# Reviewing a nanobody interface with an OsmC-like protein

The target is an OsmC-like protein from Eubacteriales, possibly a single domain of it. Its site combines an acidic helical face, neighbouring strands and nearby loops. The binder is a 123-residue nanobody, numbered sequentially rather than by an antibody scheme.

Target sequence: MVPEETCIVAEGLMFRLDYYLRPRKQRDYEVEVIKTSMVGPQERAKFCLPTCSQEKAKEIVKILAKCSVTPACLDDVMCEVEVLYLS

Starting design: QVQLQESGGGLVQPGGSLRLSCAASGDFDSIRRVGWYRQAPGHQRELVAVKKTGGRPLYTESVKGRFTISRDNARKMVYLQMNSLKPEDTAVYYCNAHINPRSYSDDDDYRYWGQGTQVTVSS

In silico complex, binder last:
Amino acid sequence: MVPEETCIVAEGLMFRLDYYLRPRKQRDYEVEVIKTSMVGPQERAKFCLPTCSQEKAKEIVKILAKCSVTPACLDDVMCEVEVLYLS
Amino acid sequence: QVQLQESGGGLVQPGGSLRLSCAASGDFDSIRRVGWYRQAPGHQRELVAVKKTGGRPLYTESVKGRFTISRDNARKMVYLQMNSLKPEDTAVYYCNAHINPRSYSDDDDYRYWGQGTQVTVSS
Repeated sequence: MVPEETCIVAEGLMFRLDYYLRPRKQRDYEVEVIKTSMVGPQERAKFCLPTCSQEKAKEIVKILAKCSVTPACLDDVMCEVEVLYLS
Repeated sequence: QVQLQESGGGLVQPGGSLRLSCAASGDFDSIRRVGWYRQAPGHQRELVAVKKTGGRPLYTESVKGRFTISRDNARKMVYLQMNSLKPEDTAVYYCNAHINPRSYSDDDDYRYWGQGTQVTVSS
């Protein structure tokens, strides 16, 4: 029972990072990272976590937020995360 | 969209080798990461190997040094070379592709799976 999206915020001096976790079909979860800065357009990236428990998915998003993972880095970081946490 | 079809599975003795192939059709150039997953009966699907475009491959601990993932862009193929096979490698192996979304529309899937190929390692 968790149809609601989860949002975690990490704020730095020059920008804000928002981390969303949204359920998808077939027990997948979508992770989205949005970087909002004082200048320039928002940067965004999405990653689909395959077949994952909600508890694990929330844990992963908390790690991303704690480490201030940016949209530009999301794809690289998720390779490591998937190997360590989902294998 | 991308469609994936695995082949190359079969029965092999412990210590043997197999090469799995994954033929991709559709928008192959949009694929930012390729991967192989496996699922044994009664177990959850688990990651075996992953490689993003421009990065080095990563492997789950149980297959490091024995398996190699590769991608051939000209032939639109993804491969998994499996050496020194063990009975615990017995599973259905799935090819997977993750694409770059072209927009922030949420309507399209961006992770695609093949139907799987059976690998059995037994005497």

All structures, and all judgements of whether binding rises, falls or holds, are computed rather than measured.

At the start, the binder's CDR1 and CDR2 face the target's helix from D75 to V83, CDR3 lies along the target's K46, F47 and C48, and the framework meets the target's P50 and S87. Each round mutates the best design so far. Mutated positions are always the binder's, and the partners they contact are the target's.

## The acidic helical face

Round 1 combines R32Y and K52R. R32 hydrogen-bonds to the K46 backbone and forms a salt bridge with D75, while K52 packs on D75, D76 and C79 and pairs with D76. The variant is predicted to lower affinity. It has no reliable pose; tyrosine may fit poorly beside D75, but the mutations cannot be separated.

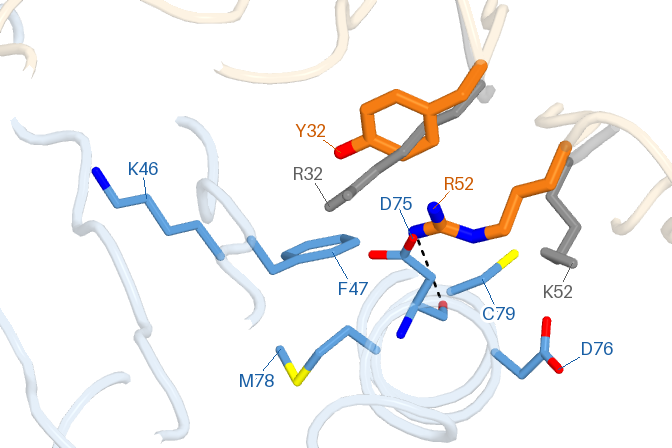
K52R and R32Y near the target's K46, D75, D76 and C79, with old side chains gray, new ones orange and target residues blue. Each close-up shows one of several predicted models, with close polar atoms joined by dashes; the text goes by what most predictions agree on, which may be fewer bonds.

Round 2 makes L58D and D109L. L58 rests on C79, E80 and V83, and D109 forms a salt bridge with R24. Predicted affinity diminishes versus the best design so far. The model cannot place the binder with confidence, though repulsion between the new aspartate and E80 is a plausible cause.

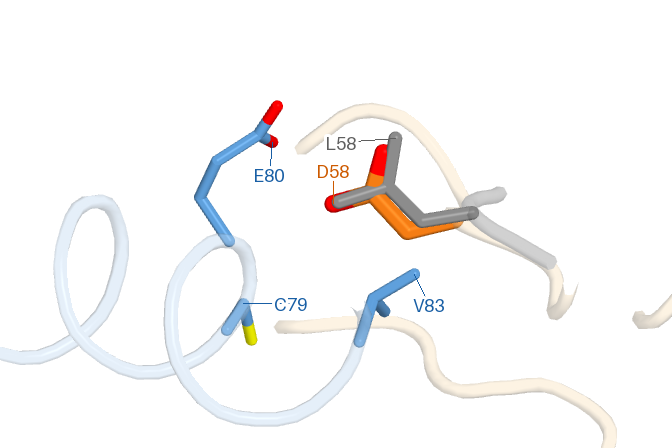
L58D beside the target's C79, E80 and V83.

## The rim and the strands

Round 3 tries Y59A and S105T. Y59 only grazes V83, and S105 has no lasting partner. In the model, the variant performs on par with the best design so far. Both replacements remain peripheral, suggesting that neither side chain contributes much, and the mutations are not kept.

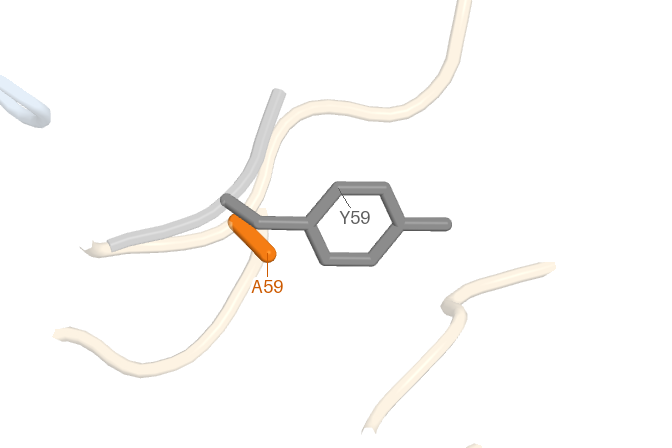
Y59A, with no target residue near enough to be drawn.

Round 4 pairs R32P with D109E, altering the residues that bridge to D75 and R24, respectively. Calculations indicate that the pair is neutral toward complex formation, and it is set aside. P32 loses steady contact, while E109 pairs with K25 instead. The contacts of R32 therefore seem dispensable here.

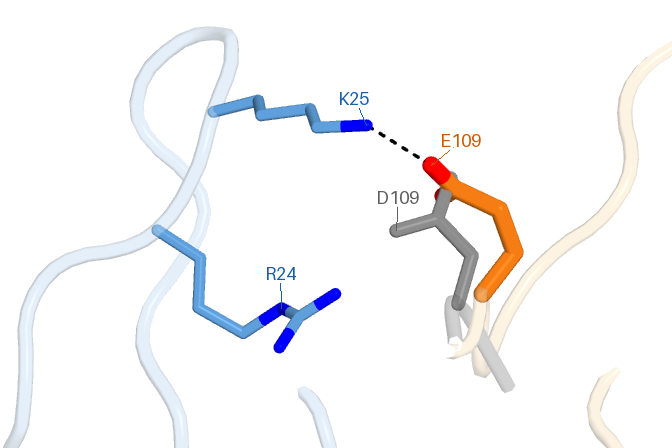
D109E with the target's R24 and K25.

Round 5 introduces Y59E and Y110F. Y59 skims V83, whereas Y110 hydrogen-bonds to E30 and packs on F47 and C48. For binding, the pair is predicted to be neutral, and it is not adopted. E59 stays marginal, and F110 packs on K46 instead. An aromatic ring may be enough without the hydroxyl.

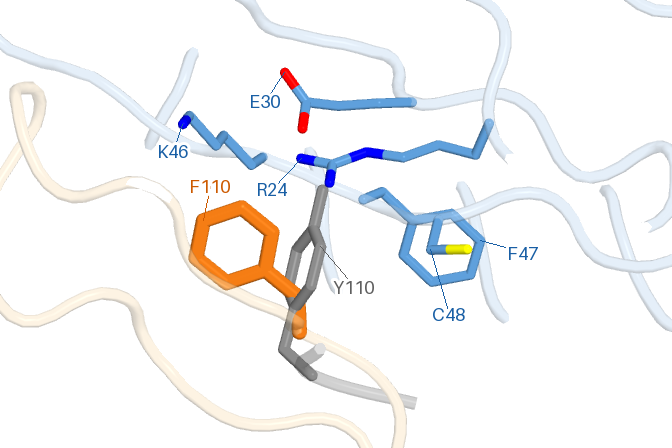
Y110F among the target's E30, K46, F47 and C48.

Round 6 makes V50T and Y110R. V50 lightly brushes C79 and V83, and Y110 lies against E30, F47 and C48. The variant is computed to be affinity-lowering, and its placement is uncertain. Arginine may be a poor substitute for a ring near the positive R24 and K46, though V50T could contribute.

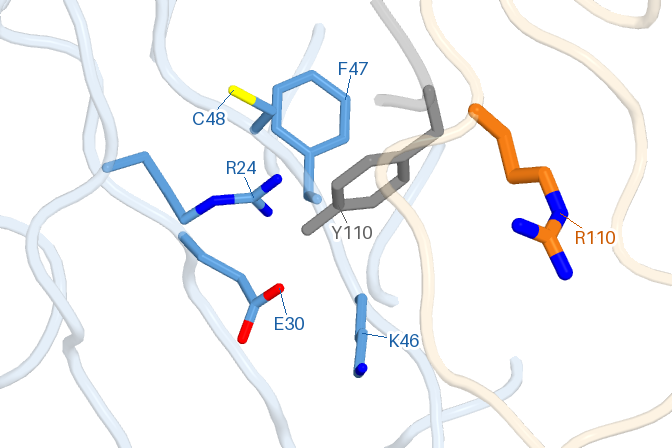
Y110R near the target's R24, E30, K46 and F47.

Round 7 combines Y104P and D106E. Y104 just reaches E32, R44 and K46, while D106 pairs with K46 but sits near the like-charged E30. Predicted affinity is retained, and the starting design stays. P104 grazes K46 and E106 has no steady partner, so losing an attraction may be offset by escaping a repulsion.

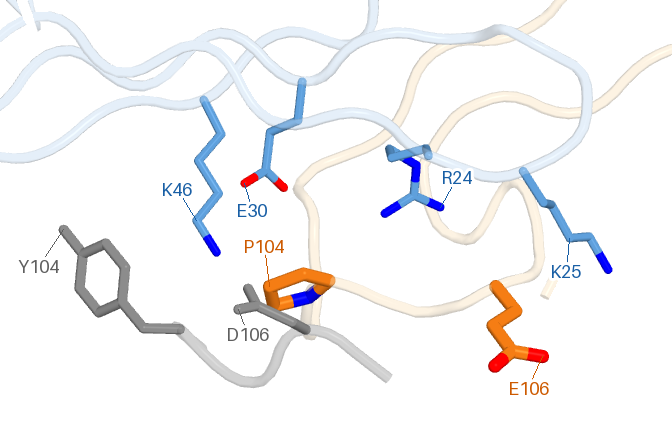
Y104P and D106E near the target's R24, K25, E30 and K46, with the old binder laid onto the new pose.

## Between the helix and F47

Round 8 tests R33M and K52F. R33 packs on F47 and C79, hydrogen-bonds to the D75 backbone, and forms salt bridges with D75 and E82. K52 pairs with D76. The variant is predicted to perform far worse than the best design so far. No dependable pose emerges, but a phenyl ring seems ill suited to the aspartates facing position 52.

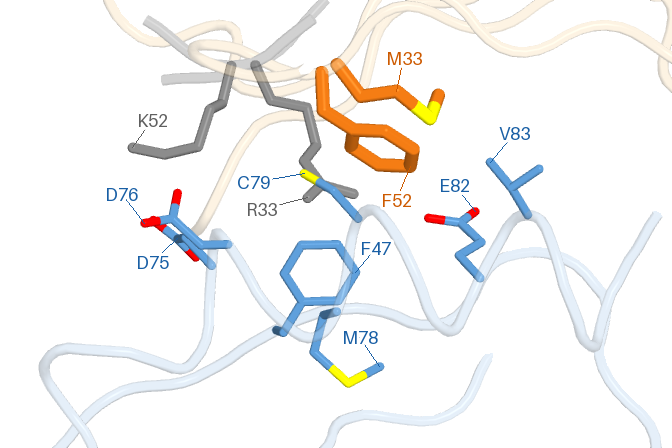
K52F and R33M by the target's F47, D75, D76, C79 and E82.

Round 9 makes H98Y and Y104Q. H98 packs on F47 and hydrogen-bonds to the C48 backbone, while Y104 lies at the rim. Calculations indicate that the pair favors complex formation, and both mutations are carried forward. Y98 keeps the histidine's contacts and also packs on C48, whereas Q104 has no regular partner. The binder's L47 gains a backbone hydrogen bond with the target's L86, although the binder's R32 and D109 lose their salt bridges. The larger ring at 98 probably covers the strand better, but its effect is not isolated.

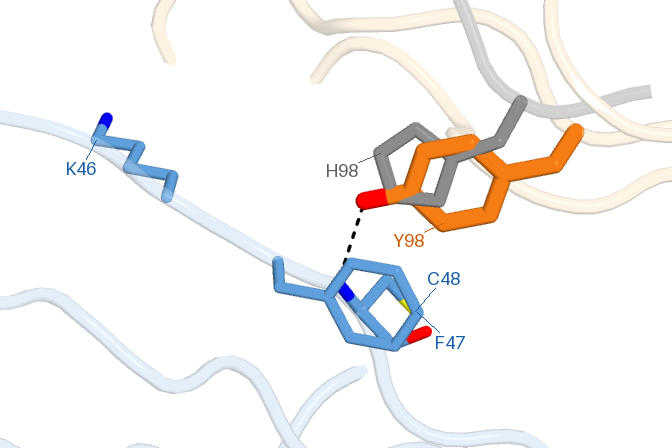
H98Y against the target's K46, F47 and C48.

Round 10 tries Y98N and D108I. Y98 covers F47 and C48, and D108 makes a backbone hydrogen bond to R24. For binding, the pair is predicted to be strongly detrimental. The pose is unresolved, but asparagine probably offers too little surface to replace the ring.

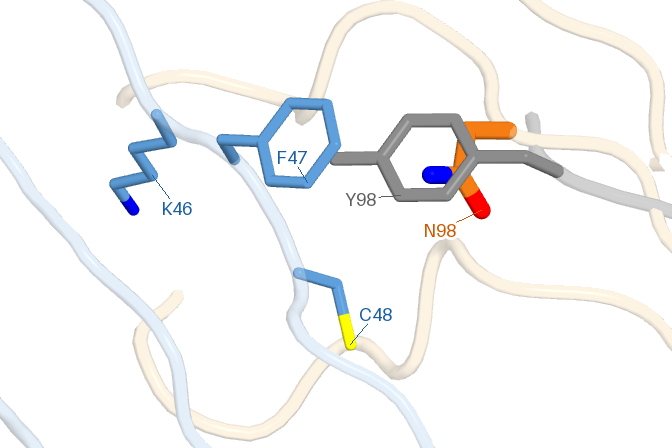
Y98N beside the target's K46, F47 and C48.

Round 11 combines R33W and R111N. R33 contacts F47 and D75, while R111 hydrogen-bonds to the C48 backbone, packs on P50 and pairs with E82. The variant is predicted to lower affinity sharply and has no trustworthy pose. Tryptophan may crowd the space between helix and strand, and asparagine may pack poorly at 111.

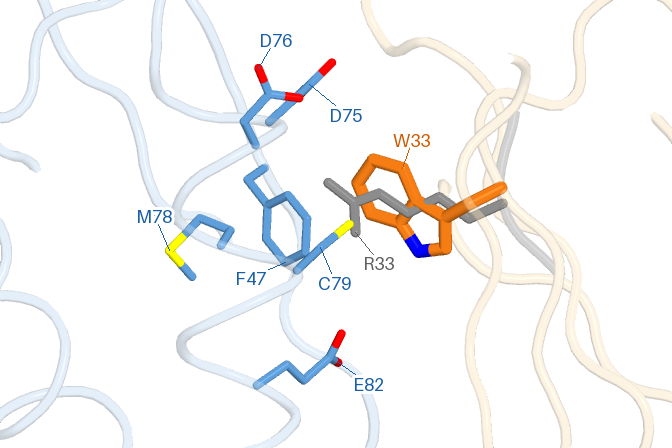
R33W among the target's F47, D75, C79 and E82.

Round 12 makes K52R and L58F. K52 now pairs with both D75 and D76 and touches C79, and L58 packs on C79 and E80. Computed affinity holds level, so neither mutation is kept. R52 preserves the salt bridges and adds packing on D76, while F58 touches what leucine did. Either positive residue seems acceptable at 52, which points toward R32Y as the problem in round 1.

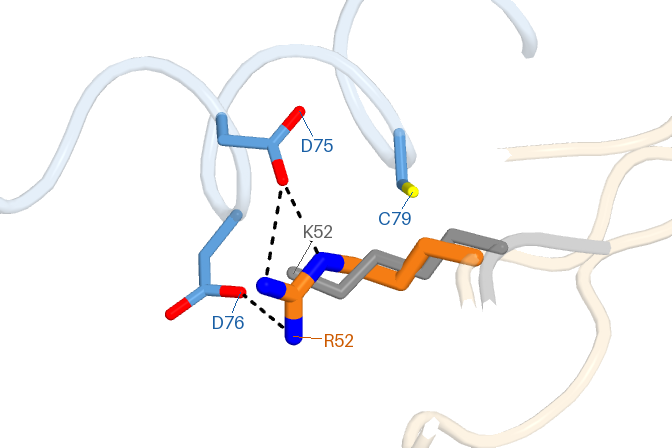
K52R facing the target's D75, D76 and C79.

Round 13 introduces D107S and R111S. D107 has a backbone hydrogen bond to R24, and R111 reaches C48, P50 and E82. The variant is predicted to perform worse than the best design so far. Its binding mode is unclear, but serine may be too small and polar to pack at 111.

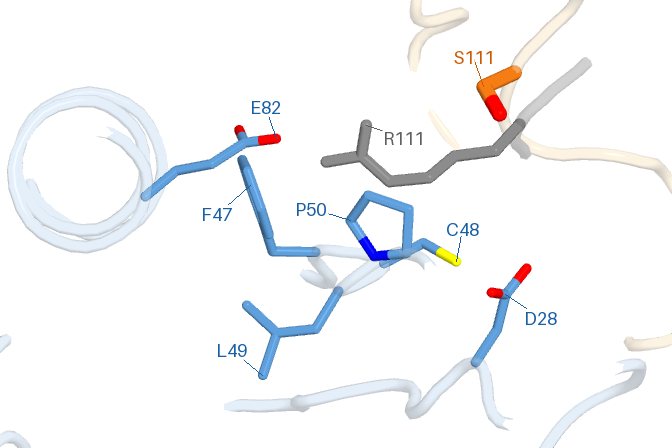
R111S near the target's C48, L49, P50 and E82.

Round 14 pairs R33W with Y110I. R33 contacts F47 and D75, and Y110 hydrogen-bonds to E30 and packs on C48. Calculations indicate that the pair strongly disfavors complex formation, again without a settled pose. Tryptophan's recurrence strengthens the suspicion of crowding at 33, although losing the ring at 110 may also matter.

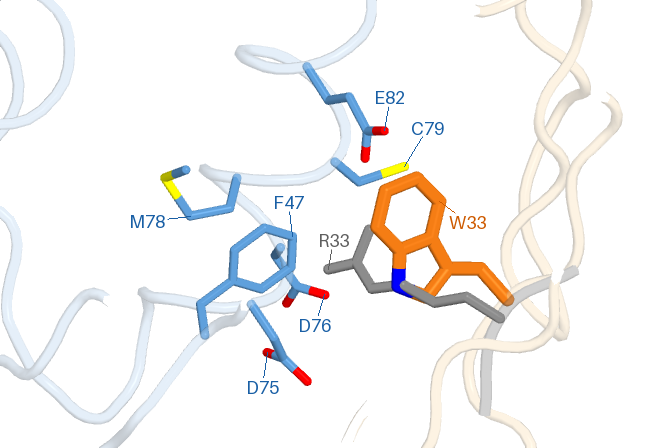
R33W between the target's F47 and helix residues D75, C79 and E82.

## Around C79, E80 and C48

Round 15 makes V34I and L58K. V34 has no persistent target contact, and L58 packs on C79 and E80. For binding, the pair is predicted to be beneficial, and both mutations are kept. I34 remains out of contact, while K58 packs on E80 and forms a salt bridge with it. That charge pairing is the likeliest explanation, though an internal effect of I34 cannot be excluded.

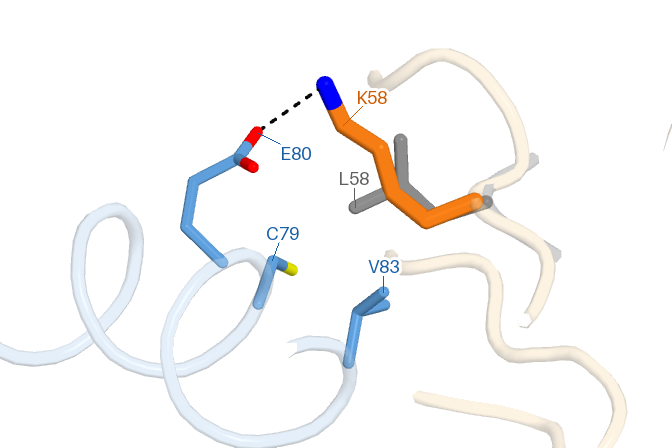
L58K with the target's C79, E80 and V83.

Round 16 combines R33I and R111L. R33 packs on F47, hydrogen-bonds to the D75 backbone and pairs with D75 and E82. R111 hydrogen-bonds to the C48 backbone, packs on L49 and P50, and also pairs with E82. The variant is predicted to enhance affinity greatly and becomes the best design so far.

I33 packs on F47, D75 and C79, and L111 packs on C48. The binder's R32 regains its contacts with K46 and D75, while its K52 loses the D75 salt bridge. Compact hydrophobic side chains probably suit this patch better than arginines, whose charges are costly to bury even when paired. The credit belongs to the mutations jointly.

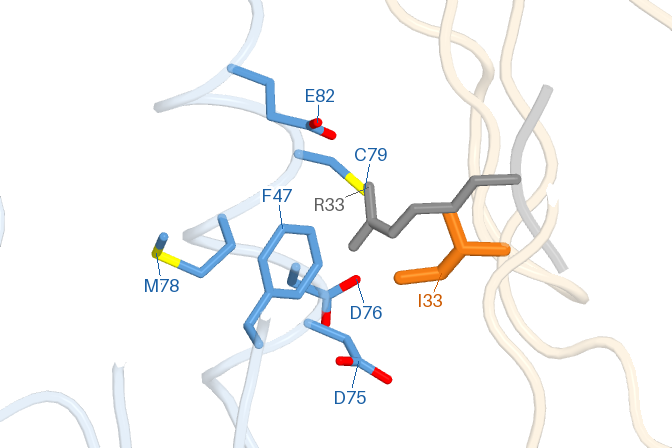
R33I among the target's F47, D75, C79 and E82.

Round 17 tries K58E and Y98S. K58 pairs with E80, and Y98 packs on F47 and C48 and hydrogen-bonds to the C48 backbone and E82. Predicted affinity falls steeply. E58 packs on C79 and V83 but sits close to the like-charged E80, and S98 loses steady contact. Repulsion and lost packing probably both contribute.

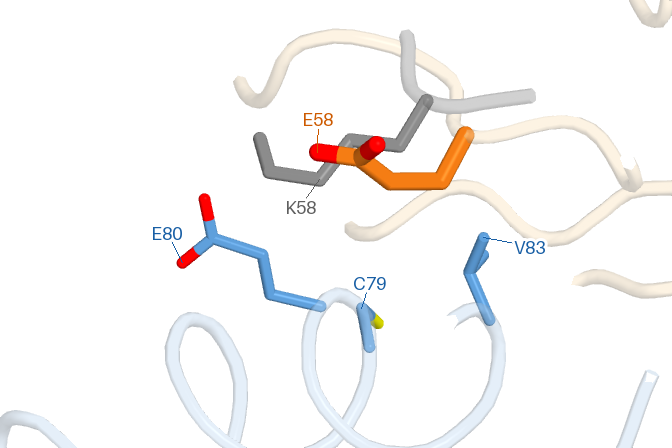
K58E beside the target's C79, E80 and V83.

Round 18 makes Y98D and D109N. Y98 engages F47, C48 and E82, and D109 pairs with R24. In the model, the variant performs far worse than the best design so far. D98 only grazes C48, and N109 scarcely reaches R24. Since the R24 salt bridge is lost without a net penalty in rounds 4 and 5, the missing ring is the likelier cause.

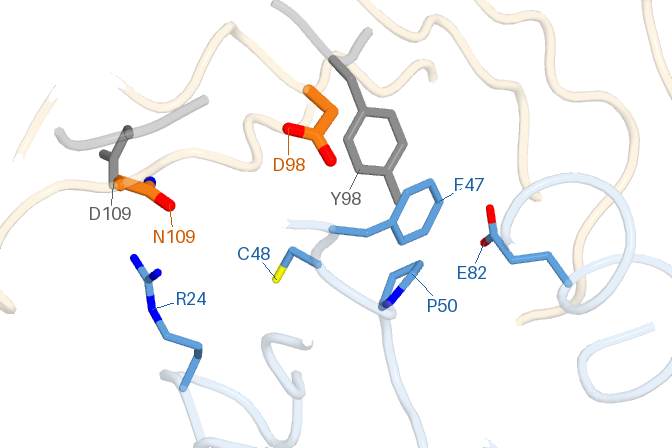
Y98D and D109N near the target's R24, F47, C48 and E82.

Round 19 combines I33R and P101I. I33 packs on F47, D75 and C79, while P101 has no consistent partner. Calculations indicate that the pair strongly disfavors complex formation. R33 packs on F47 and C79 without recovering its salt bridges, and I101 stays out of contact. An unpaired charge at 33 may be responsible, although replacing proline could also reshape CDR3.

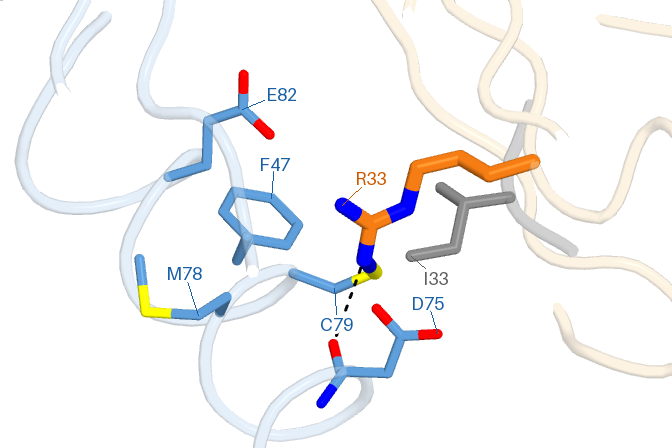
I33R by the target's F47, D75, C79 and E82.

## The whole interface

The best design overall comes from round 16 and carries R33I, V34I, L58K, H98Y, Y104Q and R111L. It is predicted to bind far better than the start, with a confidently modelled interface.

Final design: QVQLQESGGGLVQPGGSLRLSCAASGDFDSIRIIGWYRQAPGHQRELVAVKKTGGRPKYTESVKGRFTISRDNARKMVYLQMNSLKPEDTAVYYCNAYINPRSQSDDDDYLYWGQGTQVTVSS

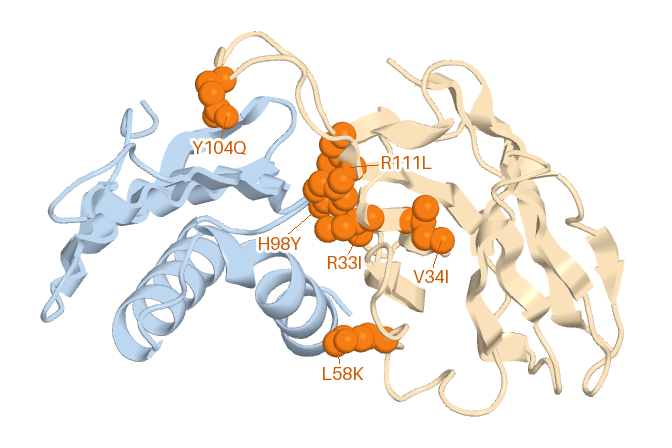
The final complex, with the target pale blue, the binder pale orange and side chains that differ from the start as orange spheres.

The predictions favor a hydrophobic centre flanked by complementary charges, although every round pairs its mutations, so single-position preferences are inferences. Over the target's F47, C48 and C79, they favor isoleucine at binder position 33, leucine at 111, tyrosine at 98 and an aromatic ring at 110. Along the acidic helix, they favor lysine or arginine at 52, facing D75 and D76, and lysine at 58, facing E80.

The binder's framework completes the modelled interface, with Y37 and W113 on the target's P50 and L47 along the target's E82, V83, L86 and S87. Binder positions 59 and 104 to 106 appear tolerant. The predictions argue against acids at 58, tryptophan at 33, small polar residues at 98 or 111, and arginine at 33 or 111 where a compact hydrophobic side chain can pack instead.